The target is an ABM domain-containing protein from a Rhodospirillaceae bacterium.

Target sequence: MTKEVSMLGKLIIKDGKTGLAAPLVSKLLDDVKTQGNAVRYEYFIAGNEVHLFEAYADSDGWERHVDRFLENYADEFLTIFEPNQMFAYGPVSQKLKEKIKDFGFTYFDKLGGV

Starting antibody Fv, numbered sequentially along each chain: VH: EVQLVESGGGLIQPGGSLRLSCVVSGFTVSDNPMSWIRQAPGKGLEWVSVIYTVGMKLYADSVKGRFTISRDSSQNTLYLQMNSLRAEDTAVYYCARGDTEFDAWGQGTLVTVSS VL: DIQMTQSPSPLSASVGDRVTITCQASQDIIYLLNWYQQKPGKAPKLLIHDASTLQAGVPSRFSGSGSGTDFTFTISSLQPEDIATYYCQQSRSSPYTFGGGTKVEIK

The predicted pose of the binder on its target:
Amino acid sequence: MTKEVSMLGKLIIKDGKTGLAAPLVSKLLDDVKTQGNAVRYEYFIAGNEVHLFEAYADSDGWERHVDRFLENYADEFLTIFEPNQMFAYGPVSQKLKEKIKDFGFTYFDKLGGV
Amino acid sequence: EVQLVESGGGLIQPGGSLRLSCVVSGFTVSDNPMSWIRQAPGKGLEWVSVIYTVGMKLYADSVKGRFTISRDSSQNTLYLQMNSLRAEDTAVYYCARGDTEFDAWGQGTLVTVSS
Amino acid sequence: DIQMTQSPSPLSASVGDRVTITCQASQDIIYLLNWYQQKPGKAPKLLIHDASTLQAGVPSRFSGSGSGTDFTFTISSLQPEDIATYYCQQSRSSPYTFGGGTKVEIK
């Protein structure tokens, strides 16, 4: 049974903040690469809409990224991006659910996949 | 026409509780970030809390653990539950639309915390 | 926390004068600064966001400029209805702190 967990964040770039998004994304990509917590960590853009896709080998990996994100990046992130919808996929641990309970996630169990 | 109307302020003793309400018209409360901002008598403005469209909540350190922001989409209303009130919480409390820029404000409701 | 320092406070001027208010941030805030007007007994009103962008319906006599740590708010020709306290507010990092305010009075 896979322990993999993933998420989709649908974000809106705030009016007047477009030029700040790419530098912040670059900092987050560098952090994720250095820490090695994530299996995938990708931003996709169409106009002012951004989709953030994350995947982790297990909830512990995601939790380590959450801790670093909250400590180092969350303030700047929320200045630039407005979270519109947040979805979590797979067997997210109860410990992690409690930590992110105020983030507005909707949780989905895996129905299937290859 | 955008309107925000706060209510629920009053005189309360230290350690007491109050719940503030902000009834919104002209837009949907759950489709926007919504904030509480306060102003002590004769003083400047202090951001208190925000709730985002996804339900994420942030608080100023001075109120964290004592205040809870919430909303009810069916009544188009924003709330601030204030517990363990202190004298330094005495202020006019404004509800406002926004998280980092506050482009619509109510007229405020006064909370006085005094023995 | 990022501290915001406004000057002068208070400010007295005559109708028709150019009024200039400055705001200094304790850290670099790029252009992420807003200006509000608060008339006595009323709620604040957002006039300018992101240093220089006027809100819709705000008279063109109001303007803002600056970046980094130093910002300026200008009323090109003071009108009687501009009597108010003006606040700057940074939006780079929570808590989104306000300046102490500048009360503008008629001489």

All structures and binding effects described here are computed predictions, and none has been measured.

Problem: Is the heavy-chain M56→Y mutant predicted to lose affinity for the target?

Solution: Yes, predicted affinity falls below that of the starting design, which remains the reference (the best design so far). The mutation replaces a flexible CDR-H2 side chain with a rigid aromatic one. Neither design can be placed reliably on the target, so contacts offer no explanation.

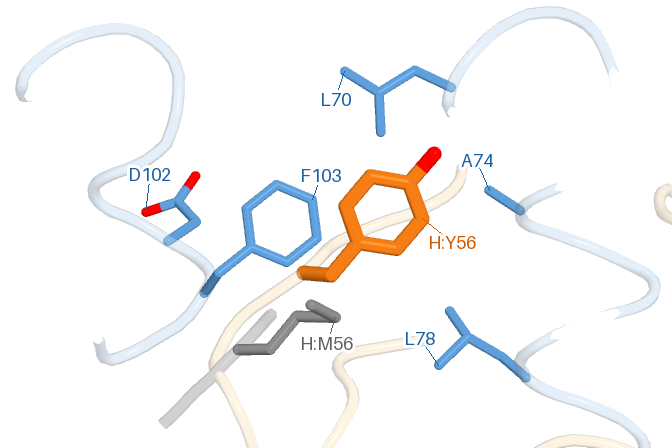
Heavy-chain M56→Y is shown with the old side chain in gray, the new one in orange, and target L70, A74, L78, D102 and F103 in blue. Dashes in these pictures mark polar contacts in a single prediction; the text follows the consensus of the predictions, so the two can differ.

Problem: Is the light-chain R92→P mutant predicted to bind better than, worse than, or the same as the reference?

Solution: Worse, so R92 stays. Proline removes a positive charge and restricts the CDR-L3 backbone, but with the binding position still uncertain, neither effect can be blamed.

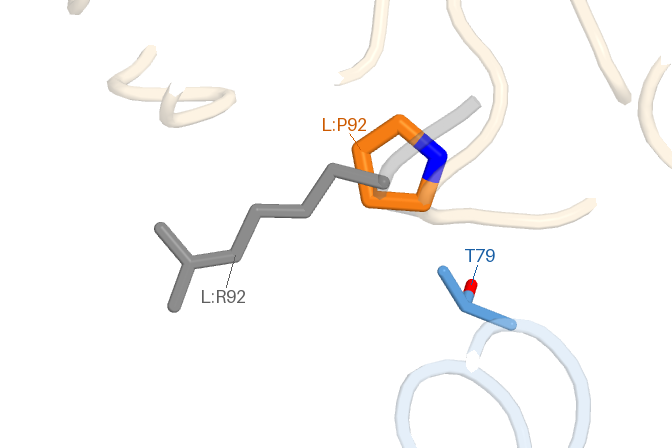
Light-chain R92→P is shown with target T79.

Problem: Identify the impact of heavy-chain T100→N on predicted binding strength.

Solution: Predicted binding strength increases, and this mutant becomes the reference. The antibody now adopts a credible position, with N100 in CDR-H3 brushing target K14 and T79. An amide suits such polar neighbors, although these faint contacts do not fully explain the gain.

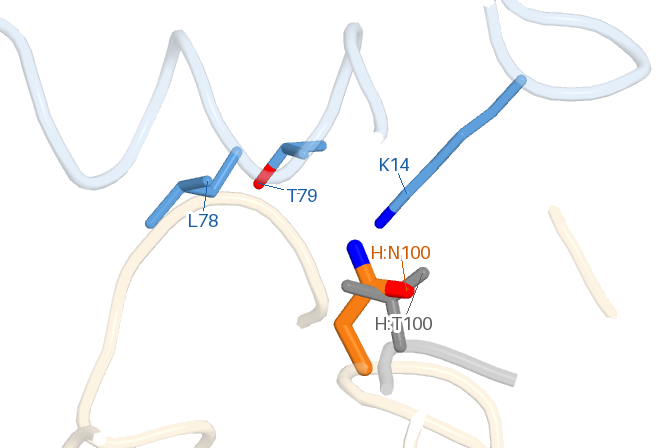
Heavy-chain T100→N is shown with target K14, L78 and T79.

Problem: Does the light-chain L32→V + S94→D mutant lose predicted affinity?

Solution: Yes, a large loss is predicted, and both mutations are dropped. In the reference, L32 in CDR-L1 rests against target K17, L20 and T79, while S94 in CDR-L3 hydrogen-bonds to target D75 through both backbone and side chain. The mutant has no dependable placement. Valine may be too short, and aspartate may repel D75, but this pair cannot separate the two effects.

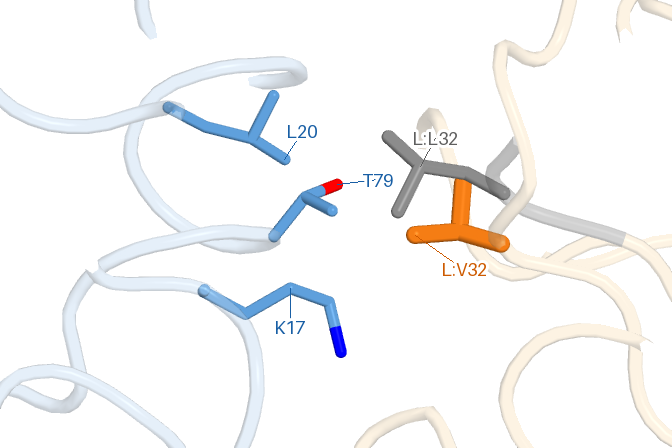
Light-chain L32→V is shown with target K17, L20 and T79.

Problem: For predicted binding, is light-chain Y31→R better than, worse than, or the same as the reference?

Solution: Much worse, so Y31 stays. This CDR-L1 tyrosine hydrogen-bonds to the backbone of target G16 and lies against target L20. With arginine, the complex is no longer well defined. Arginine can donate hydrogen bonds, but it probably replaces the ring poorly and brings a positive charge near target K17.

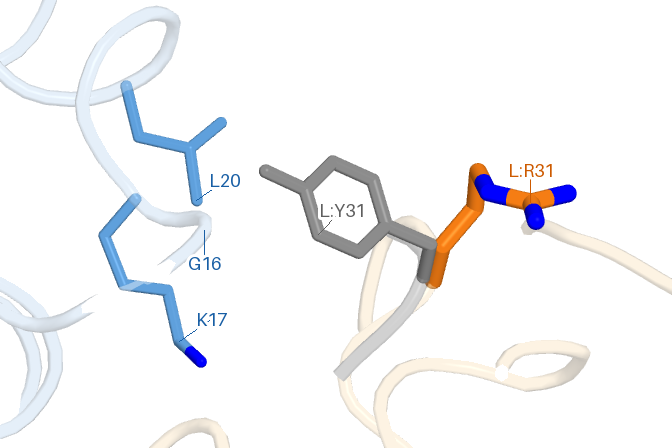
Light-chain Y31→R is shown with target G16, K17 and L20.

Problem: Identify the effect of heavy-chain L58→R on modelled binding strength.

Solution: Modelled binding strength increases, making this the new reference. L58 in CDR-H2 only grazes target L78, whereas arginine forms a salt bridge with target D75, the likely source of the gain. The loop also adjusts. Heavy-chain V54 gains contact with target F103 and a backbone hydrogen bond to target G104, while heavy-chain T53 and K57 lose hydrogen bonds to the backbones of target P83 and D102, respectively.

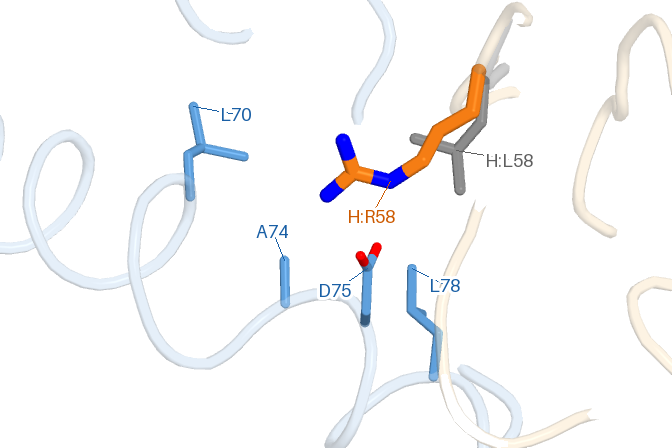
Heavy-chain L58→R is shown with target L70, A74, D75 and L78.

Problem: Is the light-chain L32→F mutant expected to lose affinity?

Solution: Yes, a loss is expected, and L32 is retained. Phenylalanine touches the same target residues as leucine: K17, L20 and T79. Elsewhere, heavy-chain E101 loses its salt bridge to target K17, light-chain I30 leaves target L20, and heavy-chain V54 loses its bond to target G104. The larger ring may push the surfaces slightly out of register.

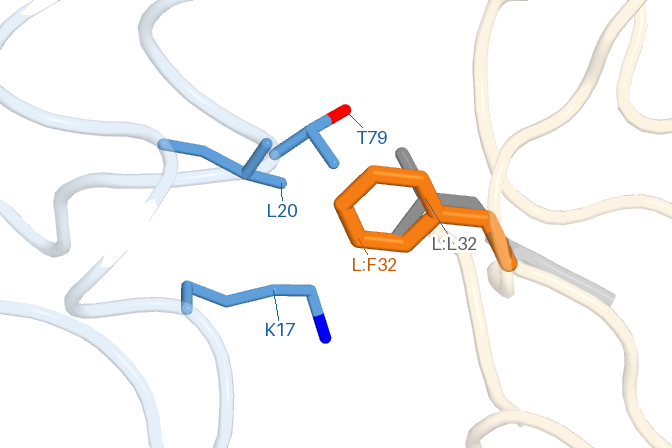
Light-chain L32→F is shown with target K17, L20 and T79.

Problem: Is heavy-chain Y52→V + M56→W predicted to bind better than, worse than, or the same as the reference?

Solution: About the same, and the reference is unchanged. In CDR-H2, valine keeps the tyrosine's contact with target L78. Tryptophan keeps the methionine's contacts with target L78 and F103 and its backbone bond to target D102, and also reaches target F69. This greasy patch appears to accept different hydrophobic shapes, though one mutation could be offsetting the other.

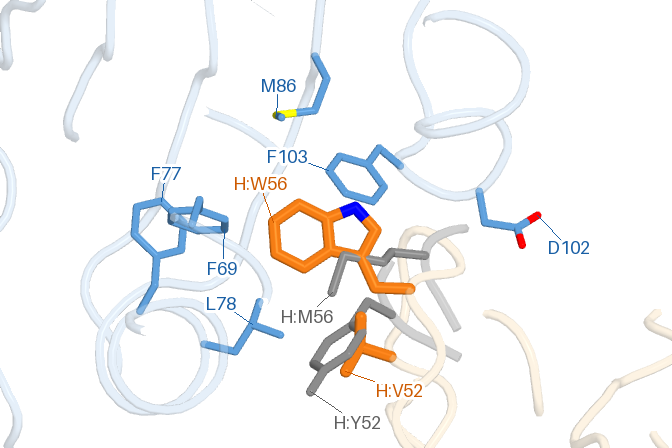
Heavy-chain Y52→V + M56→W is shown with target F69, F77, L78, M86, D102 and F103.

Problem: Identify the impact of heavy-chain G98→W on computed binding strength.

Solution: Computed binding strength increases, and W98 joins the reference. Neither residue at this CDR-H3 position makes lasting contact with the target, so the benefit is probably indirect, perhaps through loop shape. Heavy-chain Y52 gains a hydrogen bond to target D75, heavy-chain M56 meets target A74, and heavy-chain R58 bonds to the backbone of target L70. In exchange, heavy-chain V54 loses target M86 and G104, and M56 loses its backbone bond to target D102.

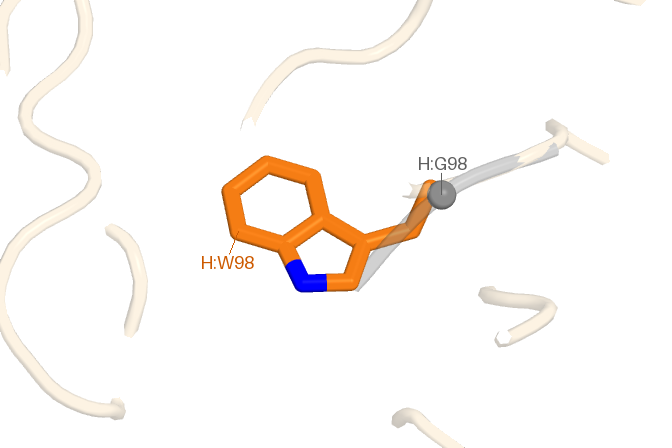
Heavy-chain G98→W is shown with the old binder laid onto the new pose and no target residue close enough to draw.

Problem: Does the light-chain D50→Y mutant lose predicted affinity?

Solution: Yes, predicted affinity drops sharply, so D50 stays. This CDR-L2 aspartate forms a salt bridge with target K17, and the mutant cannot be positioned with confidence. A bulky, neutral ring cannot supply that charge pairing, which suggests that the bridge is an important anchor.

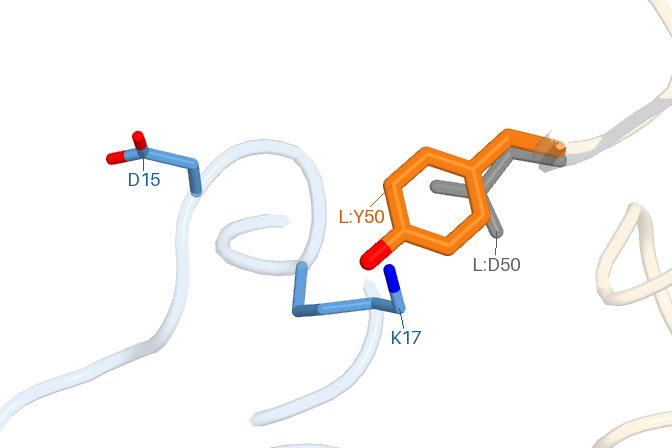
Light-chain D50→Y is shown laid onto the earlier design's pose, with target D15 and K17.

Problem: Is light-chain S94→E predicted to bind better than, worse than, or the same as the reference?

Solution: Much worse, and S94 is kept. Its two hydrogen bonds to target D75 give way to an uncertain complex. Glutamate cannot donate the serine's side-chain hydrogen bond and probably repels D75. The earlier mutant containing light-chain S94→D fits the same reading, but here the acidic mutation acts alone.

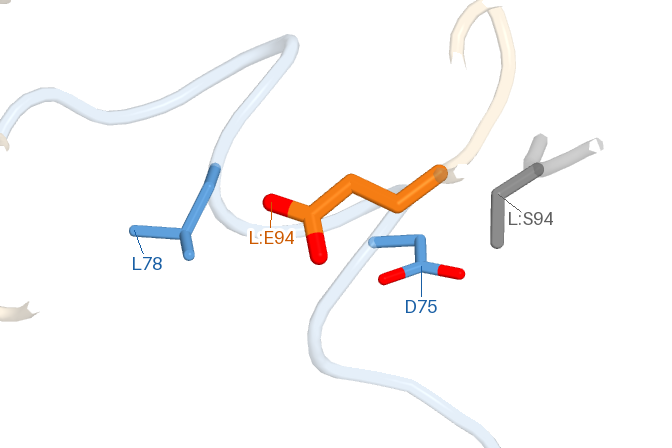
Light-chain S94→E is shown with target D75 and L78.

Problem: Identify the effect of heavy-chain V54→I on predicted binding strength.

Solution: Predicted binding strength is essentially unaffected, so V54 remains. Valine in CDR-H2 sits against target P83 and F103, and isoleucine keeps both while reaching target L78. The patch seems to have room for an extra carbon without rewarding it.

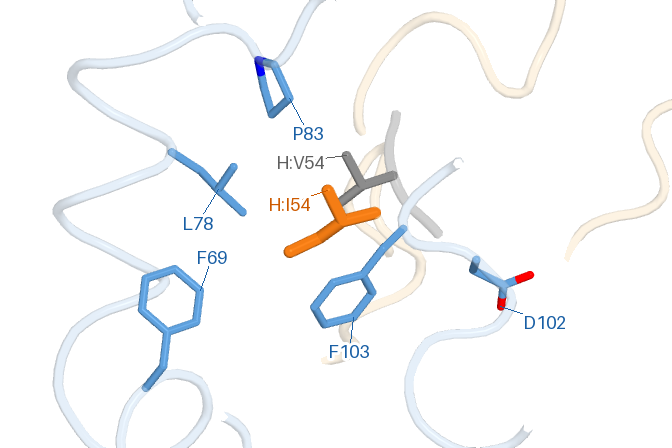
Heavy-chain V54→I is shown with target F69, L78, P83, D102 and F103.

Problem: Is the heavy-chain G55→H mutant expected to lose affinity?

Solution: Yes, a large loss is expected, and G55 stays. The CDR-H2 glycine just skims target D102, while histidine leans on target K99 and hydrogen-bonds to its backbone. Heavy-chain T53 and V54 gain contacts with target D102, and heavy-chain N100 bonds to target T79. However, heavy-chain Y52 loses its bond to target D75, and V54 leaves target P83. The loop may need glycine's small size or backbone freedom, and the new contacts evidently do not compensate.

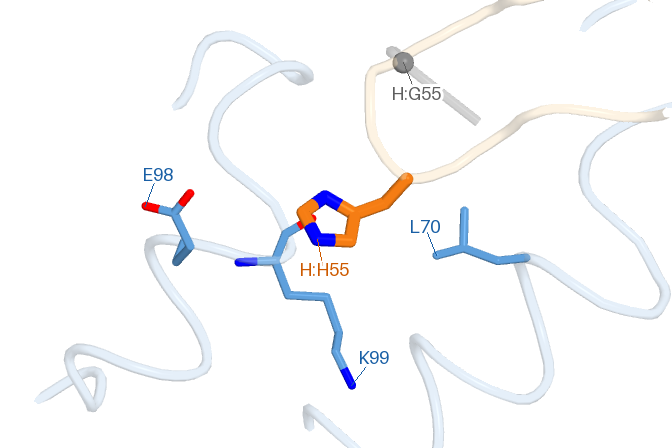
Heavy-chain G55→H is shown with the old binder laid onto the new pose, alongside target L70, E98 and K99.

Problem: For predicted binding, is heavy-chain R58→D better than, worse than, or the same as the reference?

Solution: Much worse, so R58 is retained. Arginine bridges to target D75 and hydrogen-bonds to the backbone of target L70, whereas the aspartate mutant finds no reliable position. With arginine ahead of both neutral leucine and acidic aspartate, this site appears to favor a long, positive side chain.

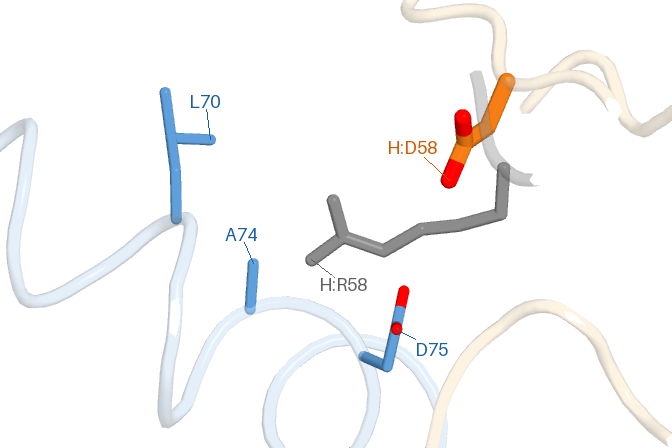
Heavy-chain R58→D is shown with target L70, A74 and D75.

Problem: Identify the impact of light-chain I30→Y + R92→L on modelled binding strength.

Solution: Modelled binding strength increases, and both mutations are carried forward. Tyrosine in CDR-L1 keeps the isoleucine's contact with target L20. R92 forms a salt bridge with target E76 but lies near the like-charged target K27, whereas leucine simply rests against E76. Light-chain S91 also gains a backbone hydrogen bond to target T79. Relieving repulsion may help, although the earlier proline also removed the charge and fared worse, perhaps by constraining the loop. Neither mutation can be credited alone.

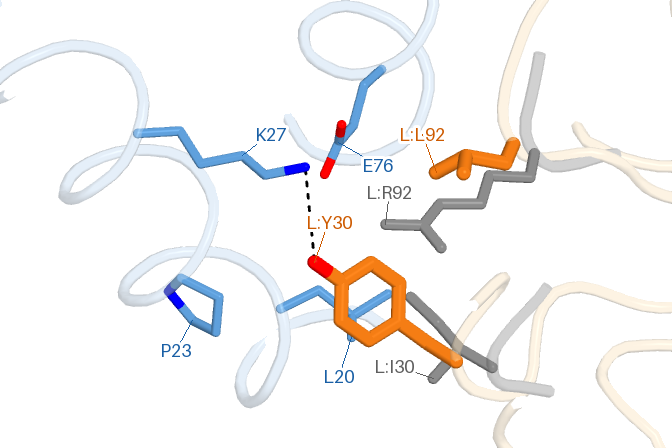
Light-chain I30→Y + R92→L is shown with target L20, P23, K27 and E76.

The best design overall carries heavy-chain L58→R + G98→W + T100→N and light-chain I30→Y + R92→L. It has a confidently modelled interface and is predicted to bind far better than the start.

Final sequence: VH: EVQLVESGGGLIQPGGSLRLSCVVSGFTVSDNPMSWIRQAPGKGLEWVSVIYTVGMKRYADSVKGRFTISRDSSQNTLYLQMNSLRAEDTAVYYCARWDNEFDAWGQGTLVTVSS VL: DIQMTQSPSPLSASVGDRVTITCQASQDIYYLLNWYQQKPGKAPKLLIHDASTLQAGVPSRFSGSGSGTDFTFTISSLQPEDIATYYCQQSLSSPYTFGGGTKVEIK

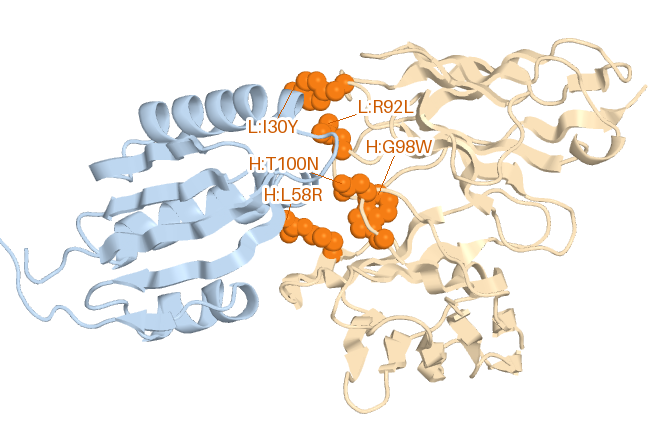
The final complex is shown with the target in pale blue, the binder in pale orange, and side chains that differ from the start as orange spheres.

The predictions favor surrounding target D75 with a positive charge and hydrogen-bond donors: heavy-chain R58 and Y52 and light-chain S94. Target K14 and K17 pair with acids, heavy-chain D99 and light-chain D50 respectively, while heavy-chain N100 and the light-chain S91 backbone hydrogen-bond to target T79.

Around target L20, the favored arrangement is light-chain Y30, Y31 and a medium-sized L32, with light-chain L92 against target E76. Heavy-chain Y52, V54 and M56 cover target L78, F103 and A74, where the hydrophobic swaps tried bring no predicted gain. Tryptophan is favored at heavy-chain 98 despite making no lasting target contact.

The predictions argue against acids facing target D75, against trading light-chain D50 for tyrosine or Y31 for arginine, and against bulk at light-chain 32 or heavy-chain 55.